Side-chain replacements in a nanobody against a cyanobacterial methyltransferase

The starting design is a 119-residue nanobody (VHH) modelled against a methyltransferase from Cyanophyceae, possibly one domain of that protein.

Target: MTKTNEVVPNISLSSWDYISPGFEIVHPDSSFPNMIIGDLNNCYWSYLRREIPHNWYVDKDEPFIGFLNRDETHILYNTALKFAGKKALEIGCLRGWSACHLALGGVELDVIDPALAREDVYESVSTSLRLADVIDSVNLVAGYSPQKVEELAKQLQRKWSLIFIDGDHEAQAPLNDTIVCEPLAEDDALILFHDLTSPDVAQGLDYLKEKGWNTIIYQTMQIMGAAWRGNVEPVKHQPDPKVNWNLPKHLEGYSVSGL

Starting nanobody: QVQLVESGGGLVQAGGSLRLSCGASGTIFSKLILGWYRQASGKQRELVASINPEGFTVYADSVKGRFTISRDNAKNTVYLQMNSLKPEDTAVYYCKAILRRGGEYYRYWGQGTQVTVSS

Predicted structure:
Amino acid sequence: MTKTNEVVPNISLSSWDYISPGFEIVHPDSSFPNMIIGDLNNCYWSYLRREIPHNWYVDKDEPFIGFLNRDETHILYNTALKFAGKKALEIGCLRGWSACHLALGGVELDVIDPALAREDVYESVSTSLRLADVIDSVNLVAGYSPQKVEELAKQLQRKWSLIFIDGDHEAQAPLNDTIVCEPLAEDDALILFHDLTSPDVAQGLDYLKEKGWNTIIYQTMQIMGAAWRGNVEPVKHQPDPKVNWNLPKHLEGYSVSGL
Amino acid sequence: QVQLVESGGGLVQAGGSLRLSCGASGTIFSKLILGWYRQASGKQRELVASINPEGFTVYADSVKGRFTISRDNAKNTVYLQMNSLKPEDTAVYYCKAILRRGGEYYRYWGQGTQVTVSS
């Protein structure tokens, strides 16, 4: 645990790595040696708000492929802590960075991503999770959402208490993932979204709100959100007070944590 | 199937210039993330420069200020302008394209072009 929580010597933490009050912190950076701080010109995700003065983390060999920033990984980790010992699902994997933070929080995690069908991707993600000492709690599943989600649920006779939707961000894909996940959530459950700056991603949160789930927005660089039901409680996150946050028009009807 | 063909390599004196070109076919070029990588004899392949669909660029520290990546979407071509060349720039240079589709990154490589910088 302590070795996976240490700052990697070649990764600089700066004042732009905001920590919300009351959060527990992990630093599994040594498990992700290609993760570096990008300069302002090499940070790219479609929904990245480049005007926000926060660090961007990128893959040094493919620097237009990004990692969730620290504030967002702190939300993932602290949320996962509330679900320690429970079953969790992540749609989307990329480098395994988000999966690592969820697993460090103590969940039993299923991860679905079509890229895991590639041996080099599977090996790379597995290596990072092994270095972080969480590989035994993560089930890496190759396949396309939403169909693979239903297949896995039937195969394992499983519902999930925590679901992180971070797959395809375009058109109806986020909504379709959400529609399939909603009946597969436990009675006491929380569903997280990333990249809510996208109206397409927000369709999923809108759907859950219409179905009667409680909702909240986390004002972060790419905007995260949660929907929950039953006897669970989302983490309380205070937006970075040094930042002049705005909220995209499509999210104006949602409550924001800490405001 | 995306195919990438590099050209413009060769032998050049230190302090000189070369322009590499990479033509792409088999996809919508304007949506590609494009990059130049190099591999010197006995070394690992390393990123030299990359450019995304919006025109944002990144450079390895060793080439900043000397190399310029650019794209011409009308010609389906990405370029690497290499100025003030040093013997340390000697390598095989590879073009790479990344297409993001359906939540996945599809990666395509060219065959490489040799650049040799003599003192």
């Amino acid at each position: 645990m302590t070795k996976t929580n240490e700052v990697v010597p070649n990764i600089s933490l700066s004042s732009w790595d905001y920590i919300s009050p009351g959060f527990e912190i992990v630093h599994p950076d040594s498990s992700f040696p290609n993760m570096i701080i990008g300069d302002l010109n090499n940070c790219y995700w479609s929904y990245l708000r480049r005007e926000i003065p926060h660090n961007w983390y990128v893959d040094k060999d493919e620097p237009f492929i990004g990692f969730l920033n620290r504030d967002e990984t702190h939300i993932l980790y602290n949320t996962a802590l509330k679900f320690a010992g429970k079953k969790a699902l992540e749609i989307g994997c990329l480098r395994g960075w988000s999966a690592c933070h969820l697993a460090l929080g103590g969940v039993e995690l299923d991860v679905i991503d079509p890229a895991l069908a590639r041996e080099d991707v599977y090996e790379s993600v597995s290596t990072s999770l092994r270095l972080a000492d969480v590989i035994d709690s993560v089930n890496l599943v190759a396949g396309y959402s939403p169909q693979k989600v239903e297949e896995l649920a039937k195969q394992l006779q499983r519902k999930w208490s925590l679901i992180f939707i971070d797959g395809d961000h375009e058109a109806q894909a986020p909504l379709n993932d959400t529609i399939v996940c909603e009946p597969l959530a436990e009675d006491d459950a929380l569903i997280l979204f990333h990249d809510l700056t996208s109206p397409d991603v927000a369709q999923g949160l809108d759907y859950l709100k219409e179905k009667g789930w409680n909702t909240i927005i986390y004002q972060t660089m790419q905007i995260m959100g949660a929907a929950w039901r039953g006897n669970v409680e989302p983490v309380k996150h205070q937006p970075d007070p040094k930042v002049n946050w705005n909220l995209p028009k499509h999210l104006e009807g949602y409550s924001v944590s800490g405001l | 199937q995306v195919q990438l063909v590099e050209s413009g390599g060769g032998l050049v004196q230190a302090g000189g210039s070369l322009r590499l070109s990479c033509g792409a076919s088999g996809t919508i070029f304007s949506k590609l993330i494009l990059g130049w990588y190099r591999q010197a004899s006995g070394k690992q392949r390393e990123l030299v420069a990359s450019i995304n669909p919006e025109g944002f660029t990144v450079y390895a520290d060793s080439v900043k200020g000397r190399f310029t990546i650019s794209r011409d979407n009308a010609k389906n071509t990405v370029y690497l302008q290499m100025n003030s060349l040093k013997p340390e720039d000697t390598a095989v240079y590879y073009c790479k394209a990344i297409l993001r589709r359906g939540g996945e990154y599809y990666r395509y490589w060219g065959q490489g072009t040799q650049v040799t910088v003599s003192s």

Residues are numbered sequentially along each chain, without an antibody numbering scheme. The nanobody sits mainly on a target loop running from Asp61 to Phe64. Its CDR1 and CDR2 gather around Phe64, while its framework packs against Pro63 and hydrogen-bonds to the Asp61 backbone. CDR3 meets Glu62 and reaches on to the target's Ile65, Pro114 and Tyr144.

All structures and effects on binding described here come from computation, not from experiment. Each variant makes one replacement in the nanobody and is compared with the parent sequence, the best design up to that point.

1. I33F replaces a CDR1 isoleucine that packs against the target's Phe64. Is this a neutral change for binding? Prediction: No, it is highly detrimental. The model finds no reliable placement for the variant. A second aromatic ring might seem a natural partner for Phe64, but it probably needs more room than the branched isoleucine occupies.

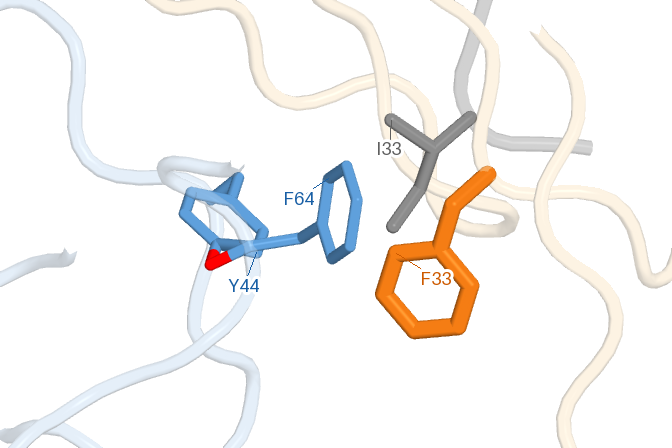
I33F beside the target's Tyr44 and Phe64, with the old side chain gray, the new one orange and target residues blue. Throughout, dashed lines are the polar contacts of just the one model drawn; the description keeps to bonds found in a majority of the models.

2. I33Y puts tyrosine in place of the same isoleucine against the target's Phe64. Does this variant outperform the parent sequence at binding? Prediction: No, it falls far short. Again the docking is uncertain. Rings with and without a hydroxyl fare alike, which suggests that bulk or shape is the obstacle.

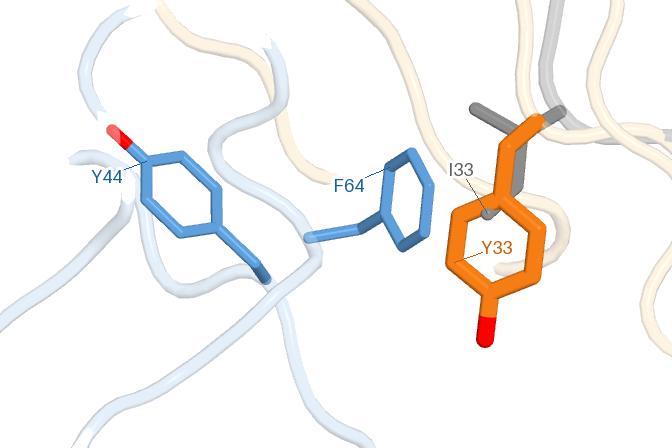
I33Y with the target's Tyr44 and Phe64.

3. N52F changes a CDR2 asparagine that also rests on the target's Phe64. True or false: it makes the nanobody a weaker binder. Prediction: True, it becomes much weaker. No dependable pose emerges. Exchanging a compact polar amide for a large nonpolar ring may disturb both the fit and the shape of CDR2.

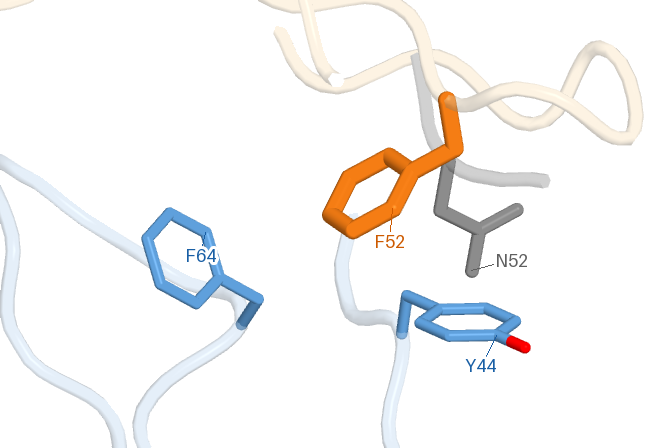
N52F near the target's Tyr44 and Phe64.

4. N52V swaps that asparagine on the target's Phe64 for valine, which is small and hydrophobic. Is this variant worth pursuing for binding? Prediction: No, it binds far worse. It too cannot be positioned with confidence, so excess size cannot be the whole explanation here. Asparagine may help shape its own loop through hydrogen bonds that neither valine nor phenylalanine can supply.

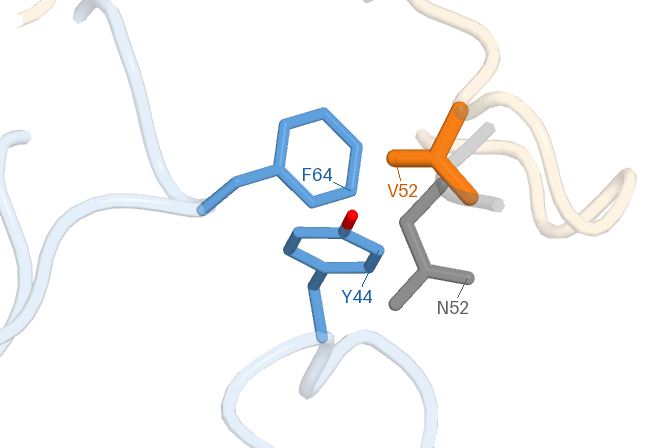
N52V alongside the target's Tyr44 and Phe64.

5. T57L alters a CDR2 threonine that only grazes the target's Asn41, Asn42 and Phe64. Is this variant a stronger binder than the parent sequence? Prediction: No, it is about equivalent. Leucine brushes Asn42, Cys43 and Phe64, and the nanobody's Phe56 gains packing against the target's Tyr44. Position 57 seems too peripheral for added hydrophobicity to matter, and the replacement is not kept.

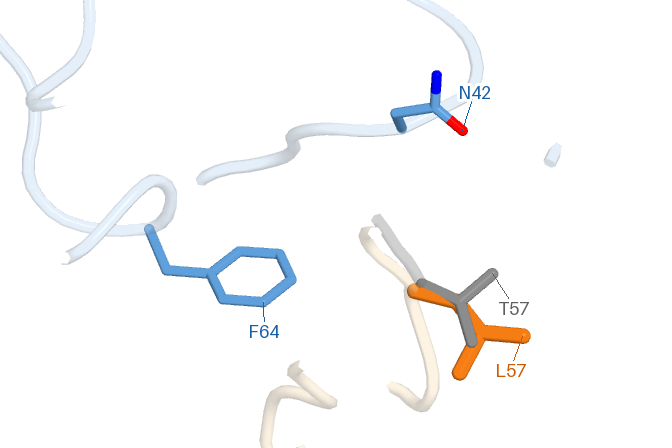
T57L with the target's Asn42 and Phe64.

6. G102R gives a long, positively charged side chain to a CDR3 position where glycine scarcely reaches the target's Asp168. Is this a neutral change for binding? Prediction: No, it is beneficial. Arginine makes equally faint contact with Asp168, so the contacts do not explain the gain. A longer-range attraction to the acid or a less flexible loop could contribute. G102R joins the parent sequence.

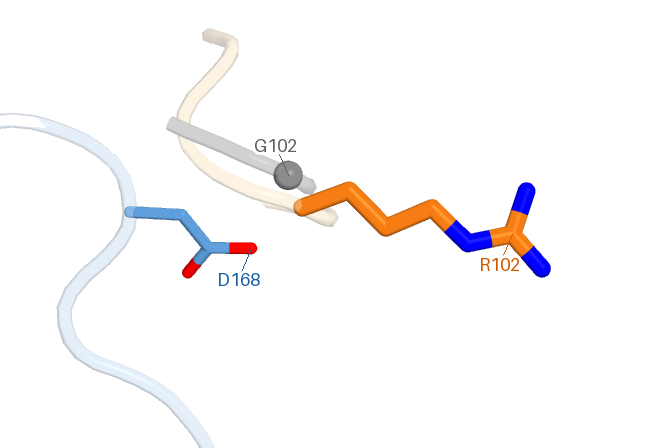
G102R near the target's Asp168.

7. K96Y replaces the CDR3 lysine that forms a salt bridge with the target's Glu62. Does this variant outperform the parent sequence at binding? Prediction: No, it underperforms by a wide margin. The model cannot settle on a binding position. Tyrosine lacks the positive charge that complements Glu62, and its rigid ring may also fit poorly where the flexible lysine lay.

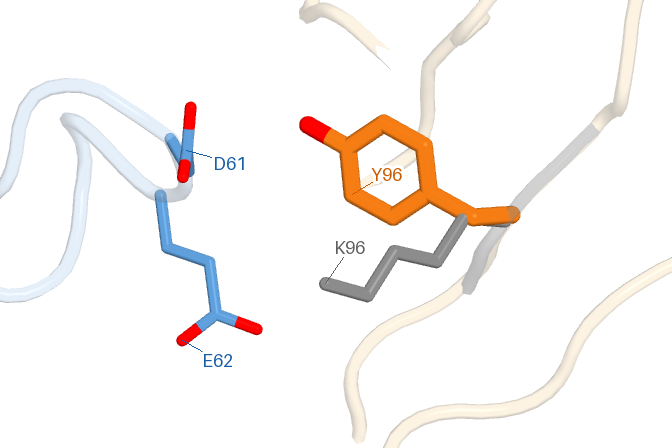
K96Y laid onto the parent's pose, with the target's Asp61 and Glu62.

8. S50D changes a CDR2 serine that lies against the target's Phe64. True or false: it weakens binding. Prediction: True, and severely. There is no trustworthy pose to inspect. A carboxylate is probably costly to bury against a phenyl ring, particularly on a target loop that already carries the acidic Asp61 and Glu62.

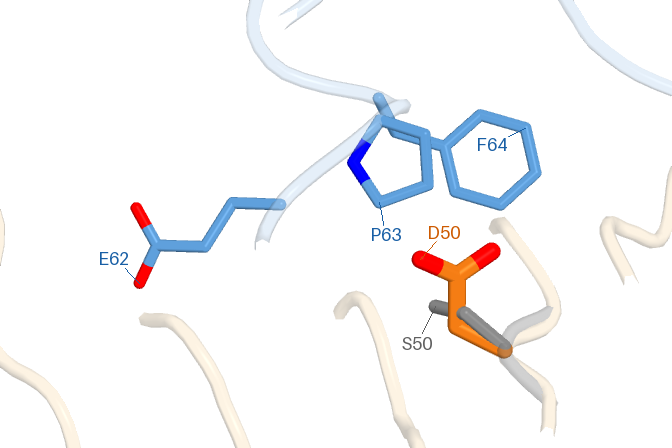
S50D laid onto the parent's pose, with the target's Glu62, Pro63 and Phe64.

9. V58A shortens a CDR2 valine that packs against the target's Pro63 and Phe64. Is this variant worth pursuing for binding? Prediction: No, it binds much worse. Its placement on the target becomes uncertain. Valine's two methyl groups likely fill the space beside both target rings, where alanine would leave a gap.

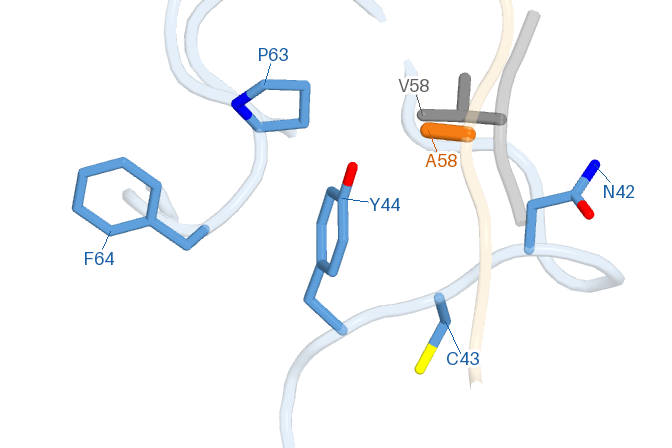
V58A among the target's Asn42, Cys43, Tyr44, Pro63 and Phe64.

10. T57S removes a methyl group from the threonine that, in the current parent sequence, skims the target's Asn42 and Phe64. Is this variant a stronger binder? Prediction: No, the two are roughly equivalent. Serine makes no consistent contact with the target. With both a larger and a smaller residue tolerated, this side chain appears to contribute little. Thr57 stays.

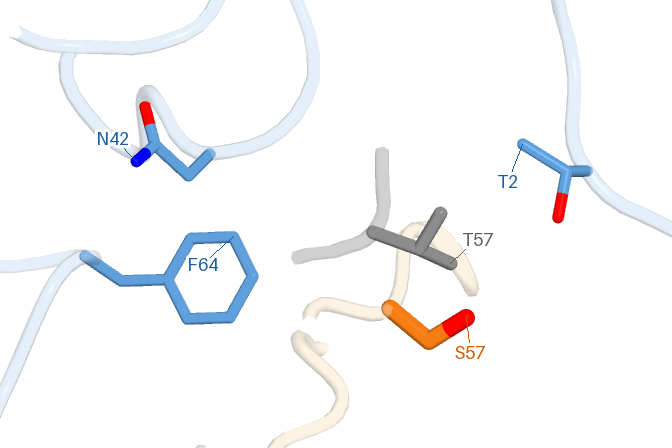
T57S with the target's Thr2, Asn42 and Phe64.

11. N52M introduces flexible methionine where asparagine meets the target's Phe64. Is this a neutral change for binding? Prediction: No, it is strongly detrimental. Met52 packs against the target's Tyr44 and Phe64, and the nanobody's Glu54 also reaches Tyr44. Around it, Ser50 and Val58 lose Phe64 while Ile98 and Tyr105 gain it, and Tyr105 leaves the target's Leu94. Losing the asparagine seems to unsettle the arrangement around Phe64, and the new contacts do not compensate.

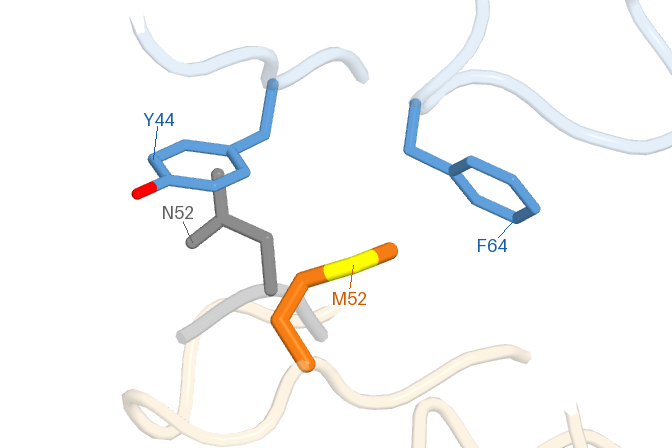
N52M beside the target's Tyr44 and Phe64.

12. I98M replaces a CDR3 isoleucine that packs against the target's Glu62. Does this variant outperform the parent sequence at binding? Prediction: Yes, it does. Methionine keeps the Glu62 contact and extends to the target's Ile65, while the nanobody's Glu104 gains packing against the target's Ala115. A longer, unbranched side chain probably reaches nonpolar surface that isoleucine cannot. I98M is carried forward.

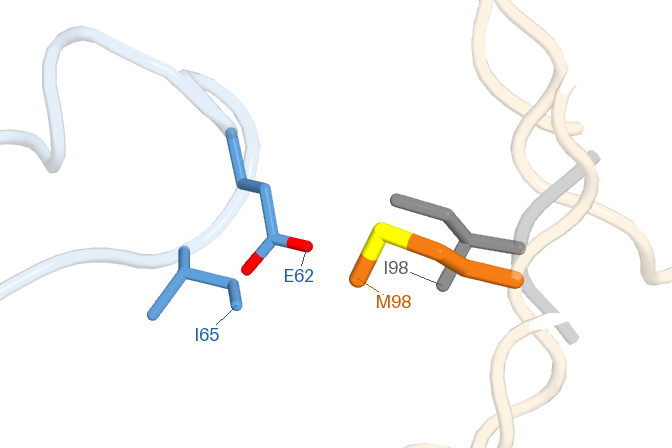
I98M with the target's Glu62 and Ile65.

13. F56V trims a CDR2 phenylalanine that now lies against the target's Tyr44 and Phe64. True or false: it makes the nanobody a weaker binder. Prediction: False, it becomes a stronger one. Valine retains both partners, so the contacts alone do not account for the improvement. A compact hydrophobic group may sit more comfortably beside the two target rings than a third ring does. F56V enters the parent sequence.

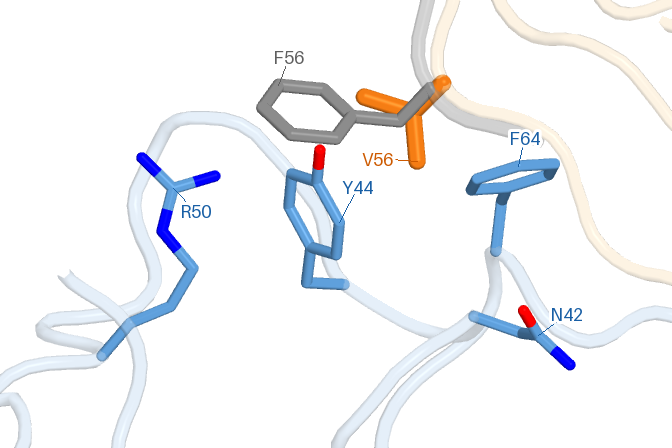
F56V among the target's Asn42, Tyr44, Arg50 and Phe64.

14. N52L exchanges the asparagine on the target's Phe64 for leucine, in a parent sequence that now has valine at nearby position 56. Is this variant worth pursuing for binding? Prediction: No, it binds far worse. No convincing pose is found. Leucine resembles asparagine in shape but has no amide, strengthening the inference that polarity matters here, although the contacts do not show how.

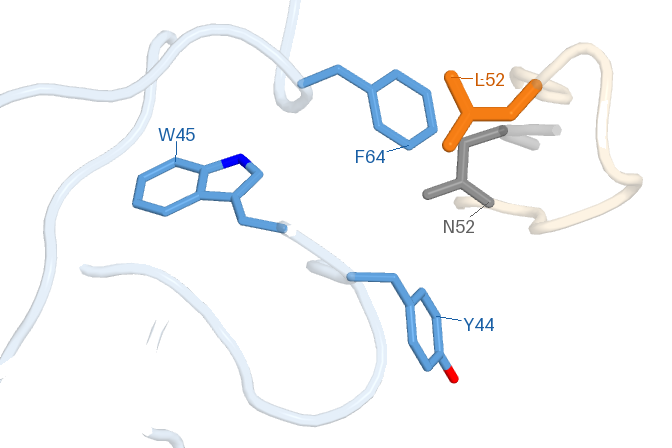
N52L near the target's Tyr44, Trp45 and Phe64.

15. V58D puts aspartate in place of the valine that covers the target's Pro63 and Phe64. Is this variant a stronger binder than the parent sequence? Prediction: No, it is much weaker. The model cannot dock it reliably. Aspartate is close to valine in size but brings charge to a nonpolar patch. Together with V58A, this suggests a need for both volume and hydrophobicity.

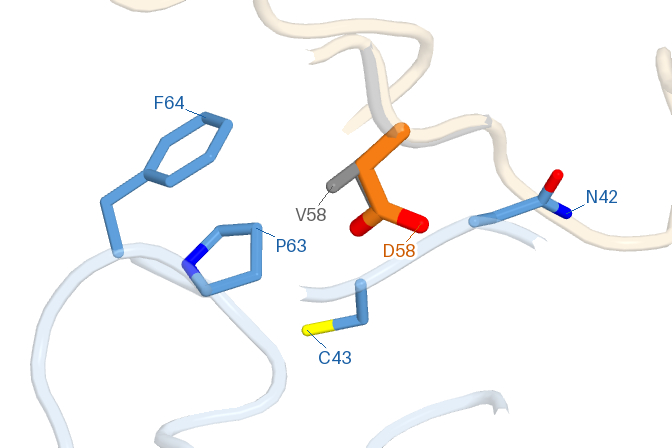
V58D laid onto the parent's pose, with the target's Asn42, Cys43, Pro63 and Phe64.

16. E54Q removes the charge from a CDR2 glutamate in marginal contact with the target's Ser46. Is this a neutral change for binding? Prediction: No, it is detrimental. Glutamine has no persistent target contact, although the nanobody's Tyr106 gains a hydrogen bond to the target's Tyr144. So faint a lost contact hardly explains the decline, and the charge may matter indirectly. Glu54 is retained.

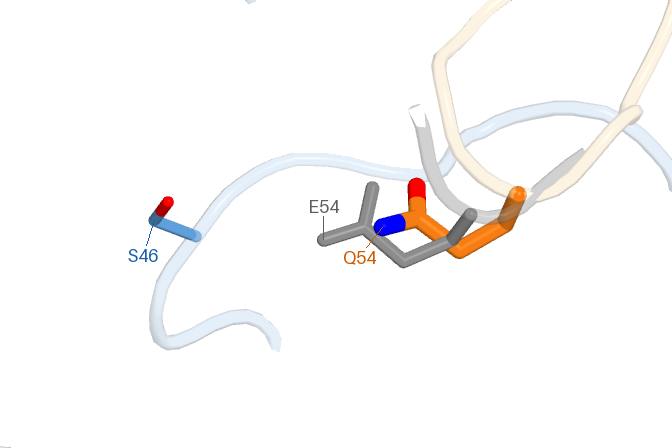
E54Q near the target's Ser46.

The best design overall combines G102R + I98M + F56V. It is predicted to bind far better than the starting nanobody, and its interface is modelled with confidence.

Final nanobody: QVQLVESGGGLVQAGGSLRLSCGASGTIFSKLILGWYRQASGKQRELVASINPEGVTVYADSVKGRFTISRDNAKNTVYLQMNSLKPEDTAVYYCKAMLRRRGEYYRYWGQGTQVTVSS

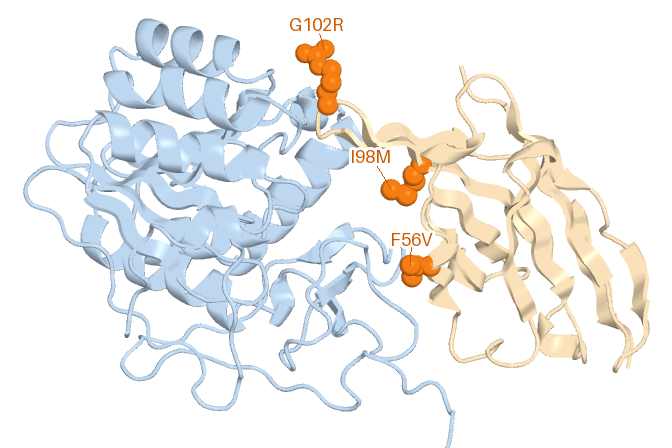
The whole final complex, with the target pale blue, the nanobody pale orange and the side chains that differ from the start as orange spheres.

Against this target, the predictions favor a close fit around Phe64, built from modestly sized nanobody side chains: branched, hydrophobic Ile33, Val56 and Val58, with small, uncharged Ser50 and polar Asn52. At the target's Glu62, they favor positively charged Lys96 and a long, flexible, nonpolar Met98 that also reaches Ile65. They also prefer Glu54 and Arg102 for less certain reasons, with Arg102 packing against the target's Tyr144 in the final model.

Other nanobody residues support the modelled interface but are untested. Tyr37 and Leu47 hold the target's Asp61 backbone and Pro63, respectively, and Glu104 meets Pro114 and Tyr144. Tyr105 contacts Ile65, Leu94 and Arg118. Arg107 forms another salt bridge with Glu62, despite lying near the target's like-charged Arg95 and Arg118.

The predictions argue against aromatic rings at nanobody positions 33 and 96, hydrophobic replacements at 52, aspartate at 50 or 58, and shrinking Val58. Position 57 tolerates both replacements tried, with no predicted gain from either.